Designing an antibody Fv against a HIT family protein

The target is a histidine triad (HIT) family protein from Micrococcales: MSPSAPPACSFCDISNHRGEASVAVSDELTVAFMDAYPVAPGHVLIVPRRHVPSLDDLSPVEGAALWRMTRLIARRVKAKHAPAVNLHLSDGAEAEQDVSHVHMHVVPRQGDDAVVIELPGTRVSRDELDRVAASLAED

The starting Fv, with heavy (HC) and light (LC) chains each numbered sequentially: VH: EVQLVQSGAEVKKPGESLKISCKGSGYGFTSNIIGWVRQMPGKGLEWMGIIGLNSGKKRYSPSFQGQVTISADKSISTAYLQWSSLKASDTAMYYCARVSDIRLYLRFWGQGTLVTVSS VL: DIQMTQSPSSLSASVGDRVTITCRASQSISYLYNWYQQKPGKAPKLLIYANSNLQSGVPSRFSGSGSGTDFTLTISSLQPEDFATYYCQQSYLQRITFGQGTKVEVK

This is the structural model for those sequences.
Amino acid sequence: MSPSAPPACSFCDISNHRGEASVAVSDELTVAFMDAYPVAPGHVLIVPRRHVPSLDDLSPVEGAALWRMTRLIARRVKAKHAPAVNLHLSDGAEAEQDVSHVHMHVVPRQGDDAVVIELPGTRVSRDELDRVAASLAED
Amino acid sequence: EVQLVQSGAEVKKPGESLKISCKGSGYGFTSNIIGWVRQMPGKGLEWMGIIGLNSGKKRYSPSFQGQVTISADKSISTAYLQWSSLKASDTAMYYCARVSDIRLYLRFWGQGTLVTVSS
Amino acid sequence: DIQMTQSPSSLSASVGDRVTITCRASQSISYLYNWYQQKPGKAPKLLIYANSNLQSGVPSRFSGSGSGTDFTLTISSLQPEDFATYYCQQSYLQRITFGQGTKVEVK
């Protein structure tokens, strides 16, 4: 066992060819591999190769690479497996991030599939929306 | 913190209908997915099905398809489990749980609703 | 669907013992075992999610490990409050399956 290694990370293992995975596509900065616990057939995970625990730690170059791979994978999934996709990324424990390594889910969707993915929604007044928007516009 | 509060215990006779509820509240902003779990007396946990509170989209375990109805009222953050005609074999504890997005683990559980069906 | 087989069905142990409970899936999965503890008359409680992550408030004596088809829950030094029934769970294709449970009893 490596004496000074960071905590074990299965996505780091996959990115460095040490873990079992069905890799679909990879480049210098990212790896796209099949989720072993798919929400739907063809569910893909896309990760930065570097151990990046949160979006705060993701460099702009890595972010661009992650998005380019996401577009590529989404396009191929839609060409080959399903007419649509959901993209899902949880950043932080409160958002139920279950592996502390940034990962983008690409989930294939069919019109009447049995997949349950939810975003809660409640109507909010225009005044409150404007207040929050102004807050986000400031440093 | 997320809290799930279930309706109270029920004593029913075979053939009667029943609707029990699970109301969610508190901090827990990630999803509104509720699952239902049956535990027969002295037995293990059995998955029944899942519902998205916002969309109403649901999926049943094959063993429970056609045996119960899962539904929701998103305006009050409540999921329901319903029988049109109870059987003695429906006697069990029924739990609801808030299901995590994507990976579907059951982070927060309701207290359970005991349903007793006897003549 | 993936079938989940827990072993043992029950075990007797003393405070301080190391306890290991195994869950076996009918097909290989890489890290998506979840573990629950249930005490008599109480709702189940999530202990471990996604194989090895401790849920908030769960003592560090609990750990999860394994790969392929065999996954284990370990209690490194059993405490009086740990006598309970333990369940594993998986969710392949959003189809949830529980193991049958393992009852940990006082020896």

All structures and binding effects described here are computed, not measured.

Mutant 1 is HC D101->V/LC Y31->I. HC D101, in CDR-H3, rests against target H88 and makes a backbone hydrogen bond to target E96, whose negative charge lies close to its own. LC Y31 only grazes target F11, Y37 and L45. Predicted binding is essentially unchanged, so the starting design remains the baseline. The valine keeps the hydrogen bond and adds target I117, but HC I102 loses that same residue, and HC K57 and LC I29 also give up contacts. Gains and losses may cancel.

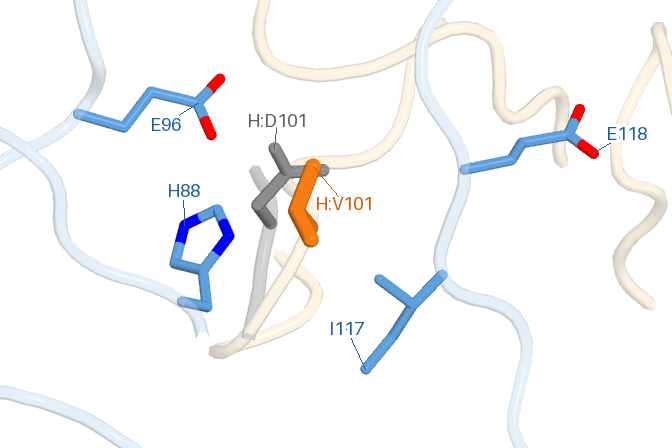
HC D101->V beside target H88, E96, I117 and E118, with the old side chain gray, the new one orange and target residues blue. Only one of the repeated predictions is pictured each time, with dashes for its possible hydrogen bonds; a bond that most other predictions lack is treated as absent in the text.

Mutant 2 is HC N32->D/HC R59->P/HC R107->K/LC I29->F. HC N32 touches target P120, HC R59 hydrogen-bonds to the backbone of target A114, HC R107 pairs with target E96, and LC I29 lies against target Y37. The mutant is predicted to bind more tightly and becomes the baseline. HC D32 now reaches target E118 as well, HC K107 keeps the salt bridge, and LC F29 makes no lasting contact. HC P59 and the unedited HC I50 both settle against target V116. Better burial of that valine is a plausible gain, though no single edit can be credited.

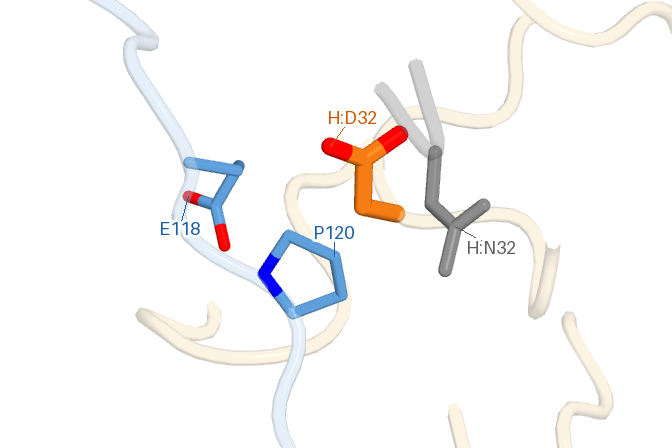
HC N32->D with target E118 and P120.

Mutant 3 is HC D101->V/HC K107->R. HC D101 still sits by target H88 and E96, and HC K107 both leans on E96 and pairs with its charge. The edits are predicted to be harmless but bring no clear gain, and the baseline stays. The valine touches target H88 and I117 without the backbone hydrogen bond. The arginine keeps its salt bridge to E96, while HC R98 loses its own. Removing the acid at HC 101 does not appear to be enough.

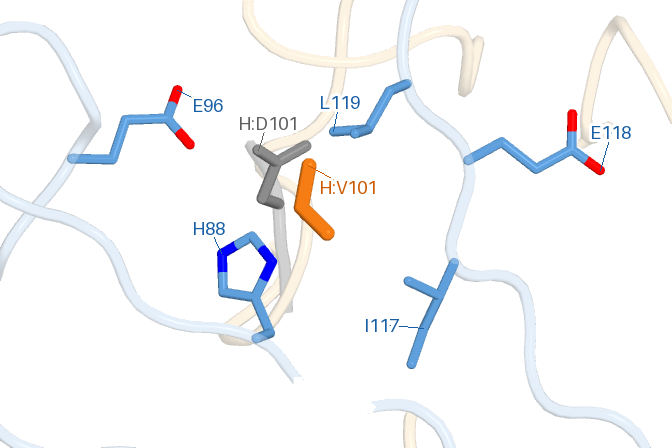
HC D101->V among target H88, E96, I117, E118 and L119.

Mutant 4 is HC G52->F. This CDR-H2 glycine lies at the very edge of contact with target V116 and E118. The predicted effect is strongly negative, and the edit is dropped. No reliable bound arrangement emerges. Neighbouring HC N54 and S55 hold E118 through their backbones, so the loop probably approaches too closely to leave room for a ring.

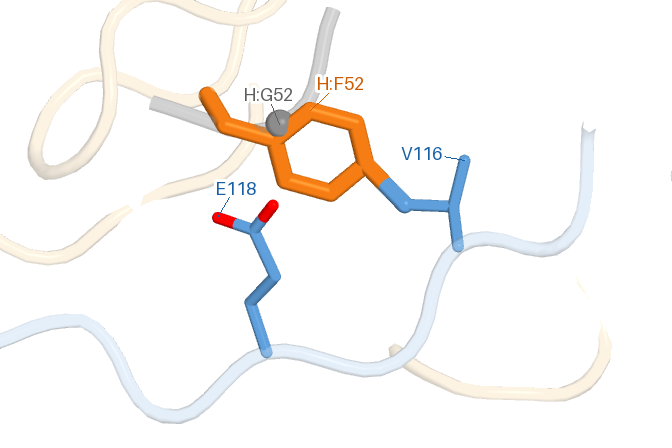
HC G52->F next to target V116 and E118.

Mutant 5 is HC S55->E/HC R98->I/HC Y105->K/LC N53->T. HC S55 hydrogen-bonds to target E118, and HC R98 forms a salt bridge with target E96. HC Y105 brushes E96, and LC N53 brushes target D98. This combination is predicted to bind far worse and is discarded. The model cannot place the antibody with any certainty. A glutamate facing E118 could be repelled, and isoleucine cannot make a salt bridge, but the individual effects cannot be separated.

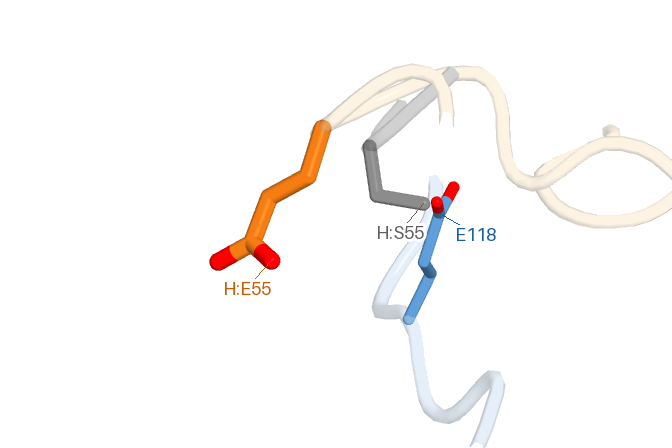
HC S55->E with target E118.

Mutant 6 is LC Y31->N/LC Y49->I. LC Y31 is in marginal contact with target Y37, while LC Y49, in the framework, has no consistent partner. The pair is predicted to bind more weakly, so the baseline stands. The asparagine skims target A36, and the isoleucine meets target D98. Meanwhile HC K107 loses its salt bridge to target E96, and HC D32 slips off target E118. The cost may therefore be indirect, through a shift in the heavy chain loops.

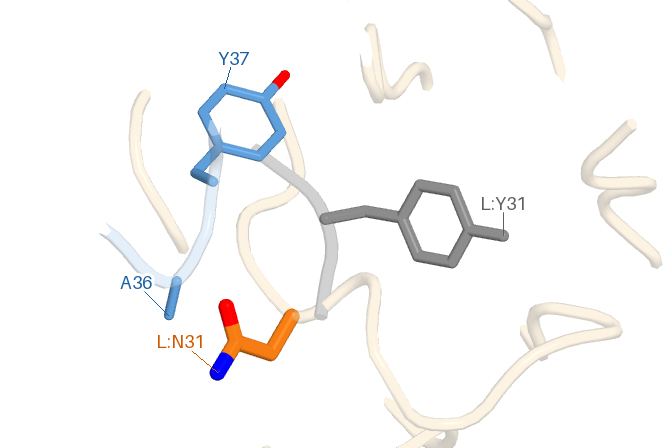
LC Y31->N near target A36 and Y37.

Mutant 7 is HC D101->L. The aspartate lies against target H88 and bonds through its backbone to the like-charged target E96. Leucine is predicted to be helpful, and this mutant becomes the baseline. It keeps the H88 contact and the backbone bond, and extends to target I117, E118 and L119. HC D32 gains a backbone-to-backbone hydrogen bond with E118 and HC T30 bonds to E96, although the HC R98 salt bridge is lost. Valine also removes the charge without a clear gain, so leucine's longer reach into this hydrophobic patch is the likely advantage.

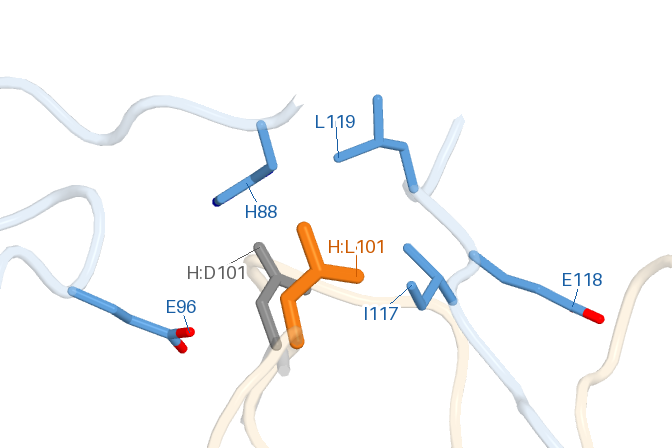
HC D101->L among target H88, E96, I117, E118 and L119.

Mutant 8 is HC S100->A. The serine, in CDR-H3, makes only glancing contact with target E96. The edit is predicted to be harmful and is not kept. Alanine sits much as serine does, and the only recorded loss is a hydrogen bond from HC K57 to the backbone of target V115. The contacts explain little here, though the hydroxyl may help shape the loop.

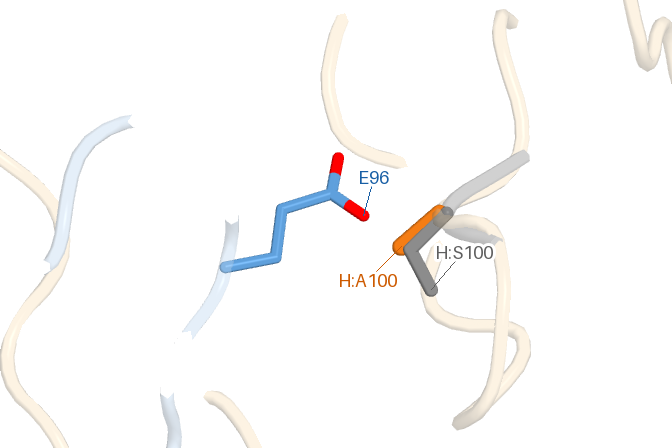
HC S100->A beside target E96.

Mutant 9 is HC Y105->R. In the current baseline this tyrosine rests against target E96. With arginine, the antibody is predicted to bind much more weakly, and the baseline is unchanged. The modelled complex is too uncertain to give contacts. A positive charge might seem suited to this acidic region, yet the lysine in mutant 5 also belongs to a poorly predicted design. The ring may support CDR-H3 in a way that a flexible, charged side chain cannot.

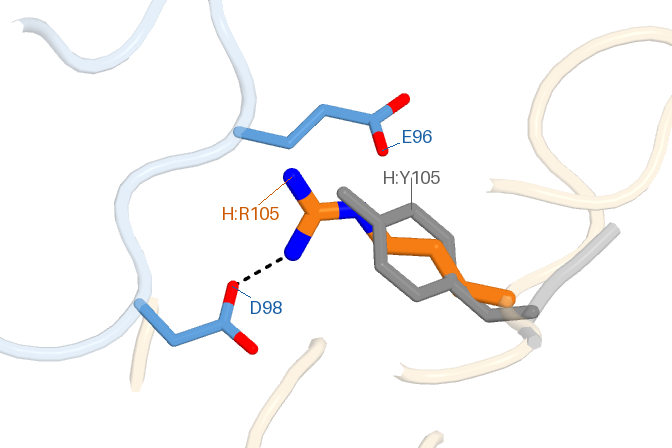
HC Y105->R with target E96 and D98.

Mutant 10 is HC N54->D/HC I102->V/HC Y105->R/LC N51->L. HC N54 makes a backbone hydrogen bond to target E118, HC I102 nestles against target H88 and I117, and HC Y105 touches target E96. LC N51 has no regular contact. The predicted effect is large and negative, so none of the edits is carried forward. Again there is no trustworthy structure. HC Y105->R has such an effect alone, so we learn little about the other edits.

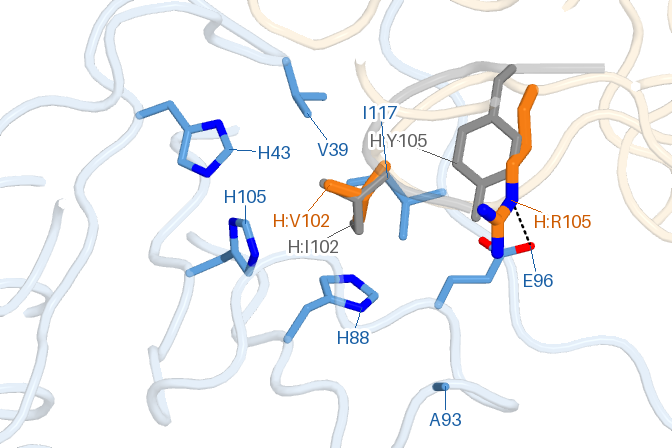
HC I102->V and HC Y105->R with target V39, H43, H88, A93, E96, H105 and I117.

Mutant 11 is HC V99->S/LC Y31->H. HC V99 has no stable contact with the target, and LC Y31 now lies against target Y37. The mutant is predicted to bind better and becomes the baseline. The serine likewise stays clear of the target, and the histidine keeps the Y37 contact. LC Y92 gains both a contact and a backbone hydrogen bond with Y37, and HC P59 reaches target A114, while LC Y49 leaves target D98. The light chain may close more snugly around Y37, but either edit could be responsible.

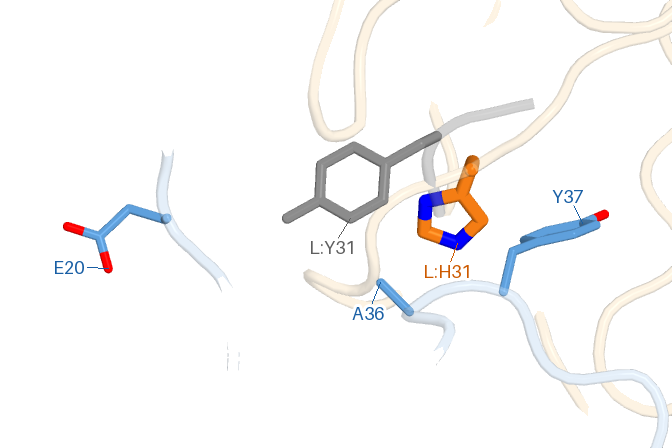
LC Y31->H with target E20, A36 and Y37.

Mutant 12 is HC L101->F. The leucine fits against target I117, E118 and L119 and makes a backbone bond to target E96. Phenylalanine is predicted to bind far worse, so leucine stays. Only the backbone bond survives at this position, and HC T30 and D32 lose their hydrogen bonds to E96 and E118. The rigid ring probably cannot fit the space that leucine fills.

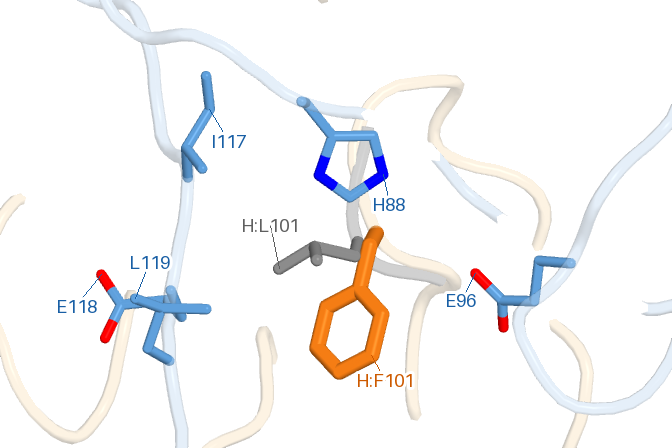
HC L101->F among target H88, E96, I117, E118 and L119.

Mutant 13 is HC R103->T. The arginine forms salt bridges with target D35 and D98 and hydrogen-bonds to the backbone of target Y37. The edit is predicted to be very harmful and is set aside. The model finds no convincing way to seat the antibody. Threonine is short and neutral, so it presumably leaves these acids without their partner and removes an anchor of CDR-H3.

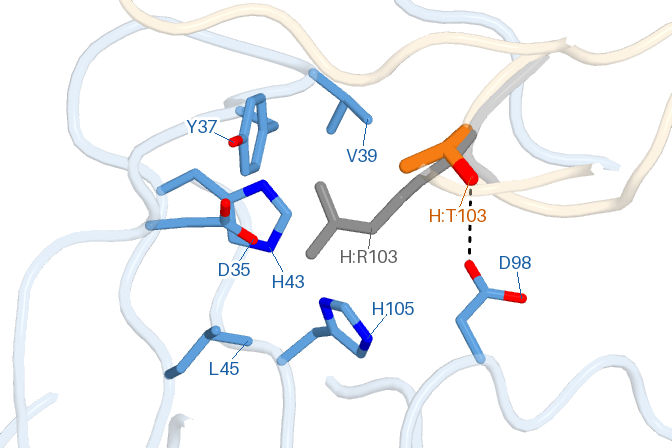
HC R103->T with target D35, Y37, V39, H43, L45, D98 and H105.

Mutant 14 is HC I102->Y. The isoleucine sits against target H88 and I117. Tyrosine is predicted to bind much more weakly, and the baseline holds. It touches target V39, H88 and H105 and even hydrogen-bonds to H105, but it loses I117. New contacts need not mean a better fit: a bulky, polar-tipped ring may crowd this site or bury its hydroxyl at a cost.

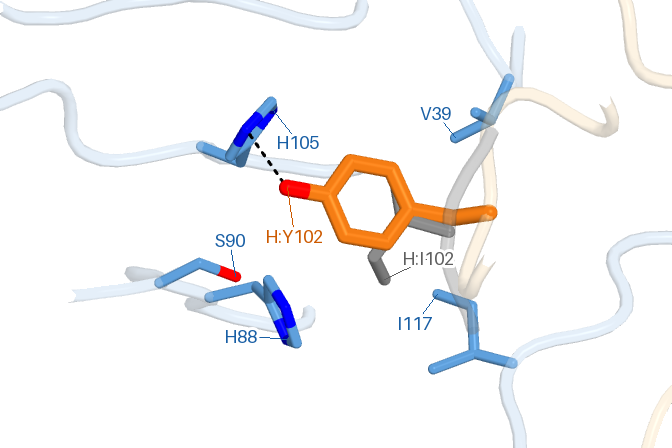
HC I102->Y with target V39, H88, S90, H105 and I117.

Mutant 15 is HC L101->A/LC H31->Y. HC L101 covers target I117, E118 and L119, and LC H31 rests on target Y37. The predicted effect is negative, and both edits are rejected. Alanine retains only the backbone bond to target E96, the tyrosine just grazes Y37, and HC D32 loses its backbone bond to E118. Alanine is probably too small for the patch, although the LC edit may share the cost.

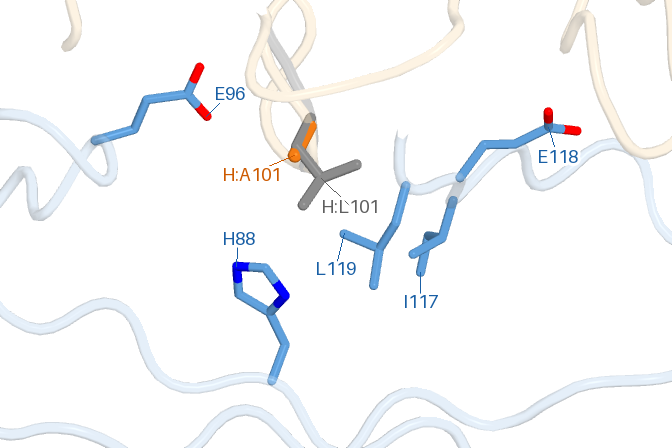
HC L101->A among target H88, E96, I117, E118 and L119.

The best design is mutant 11, which is predicted to bind far more tightly than the start. It carries HC N32->D/HC R59->P/HC V99->S/HC D101->L/HC R107->K/LC I29->F/LC Y31->H.

Its sequence is: VH: EVQLVQSGAEVKKPGESLKISCKGSGYGFTSDIIGWVRQMPGKGLEWMGIIGLNSGKKPYSPSFQGQVTISADKSISTAYLQWSSLKASDTAMYYCARSSLIRLYLKFWGQGTLVTVSS VL: DIQMTQSPSSLSASVGDRVTITCRASQSFSHLYNWYQQKPGKAPKLLIYANSNLQSGVPSRFSGSGSGTDFTLTISSLQPEDFATYYCQQSYLQRITFGQGTKVEVK

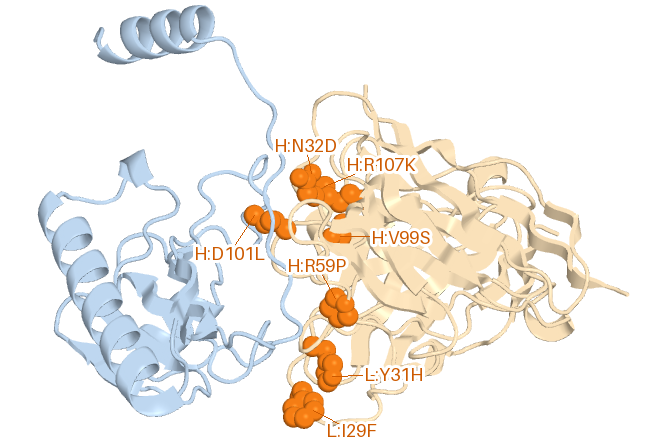
The whole final complex, with the target pale blue, the binder pale orange and side chains that differ from the start as orange spheres.

The predictions favor an interface centred on CDR-H3. HC 101 and 102 suit medium-sized aliphatic side chains, leucine against target I117 to L119 and isoleucine against target H88 and I117. HC 103 favors arginine, which joins target D35 and D98, and either lysine or arginine at HC 107 can pair with target E96. Serine at HC 100 and tyrosine at HC 105 are best retained.

Around this core, the favored design holds target E118 with hydrogen bonds from HC D32 and HC 53 to 55, keeps glycine at HC 52, and covers target V116 with HC I33, I50 and P59. LC H31, L32 and CDR-L3 surround target Y37 and P38. The predictions argue against aromatic rings at HC 52, 101 and 102, a short neutral residue at HC 103, and a positive charge at HC 105, despite the acids nearby.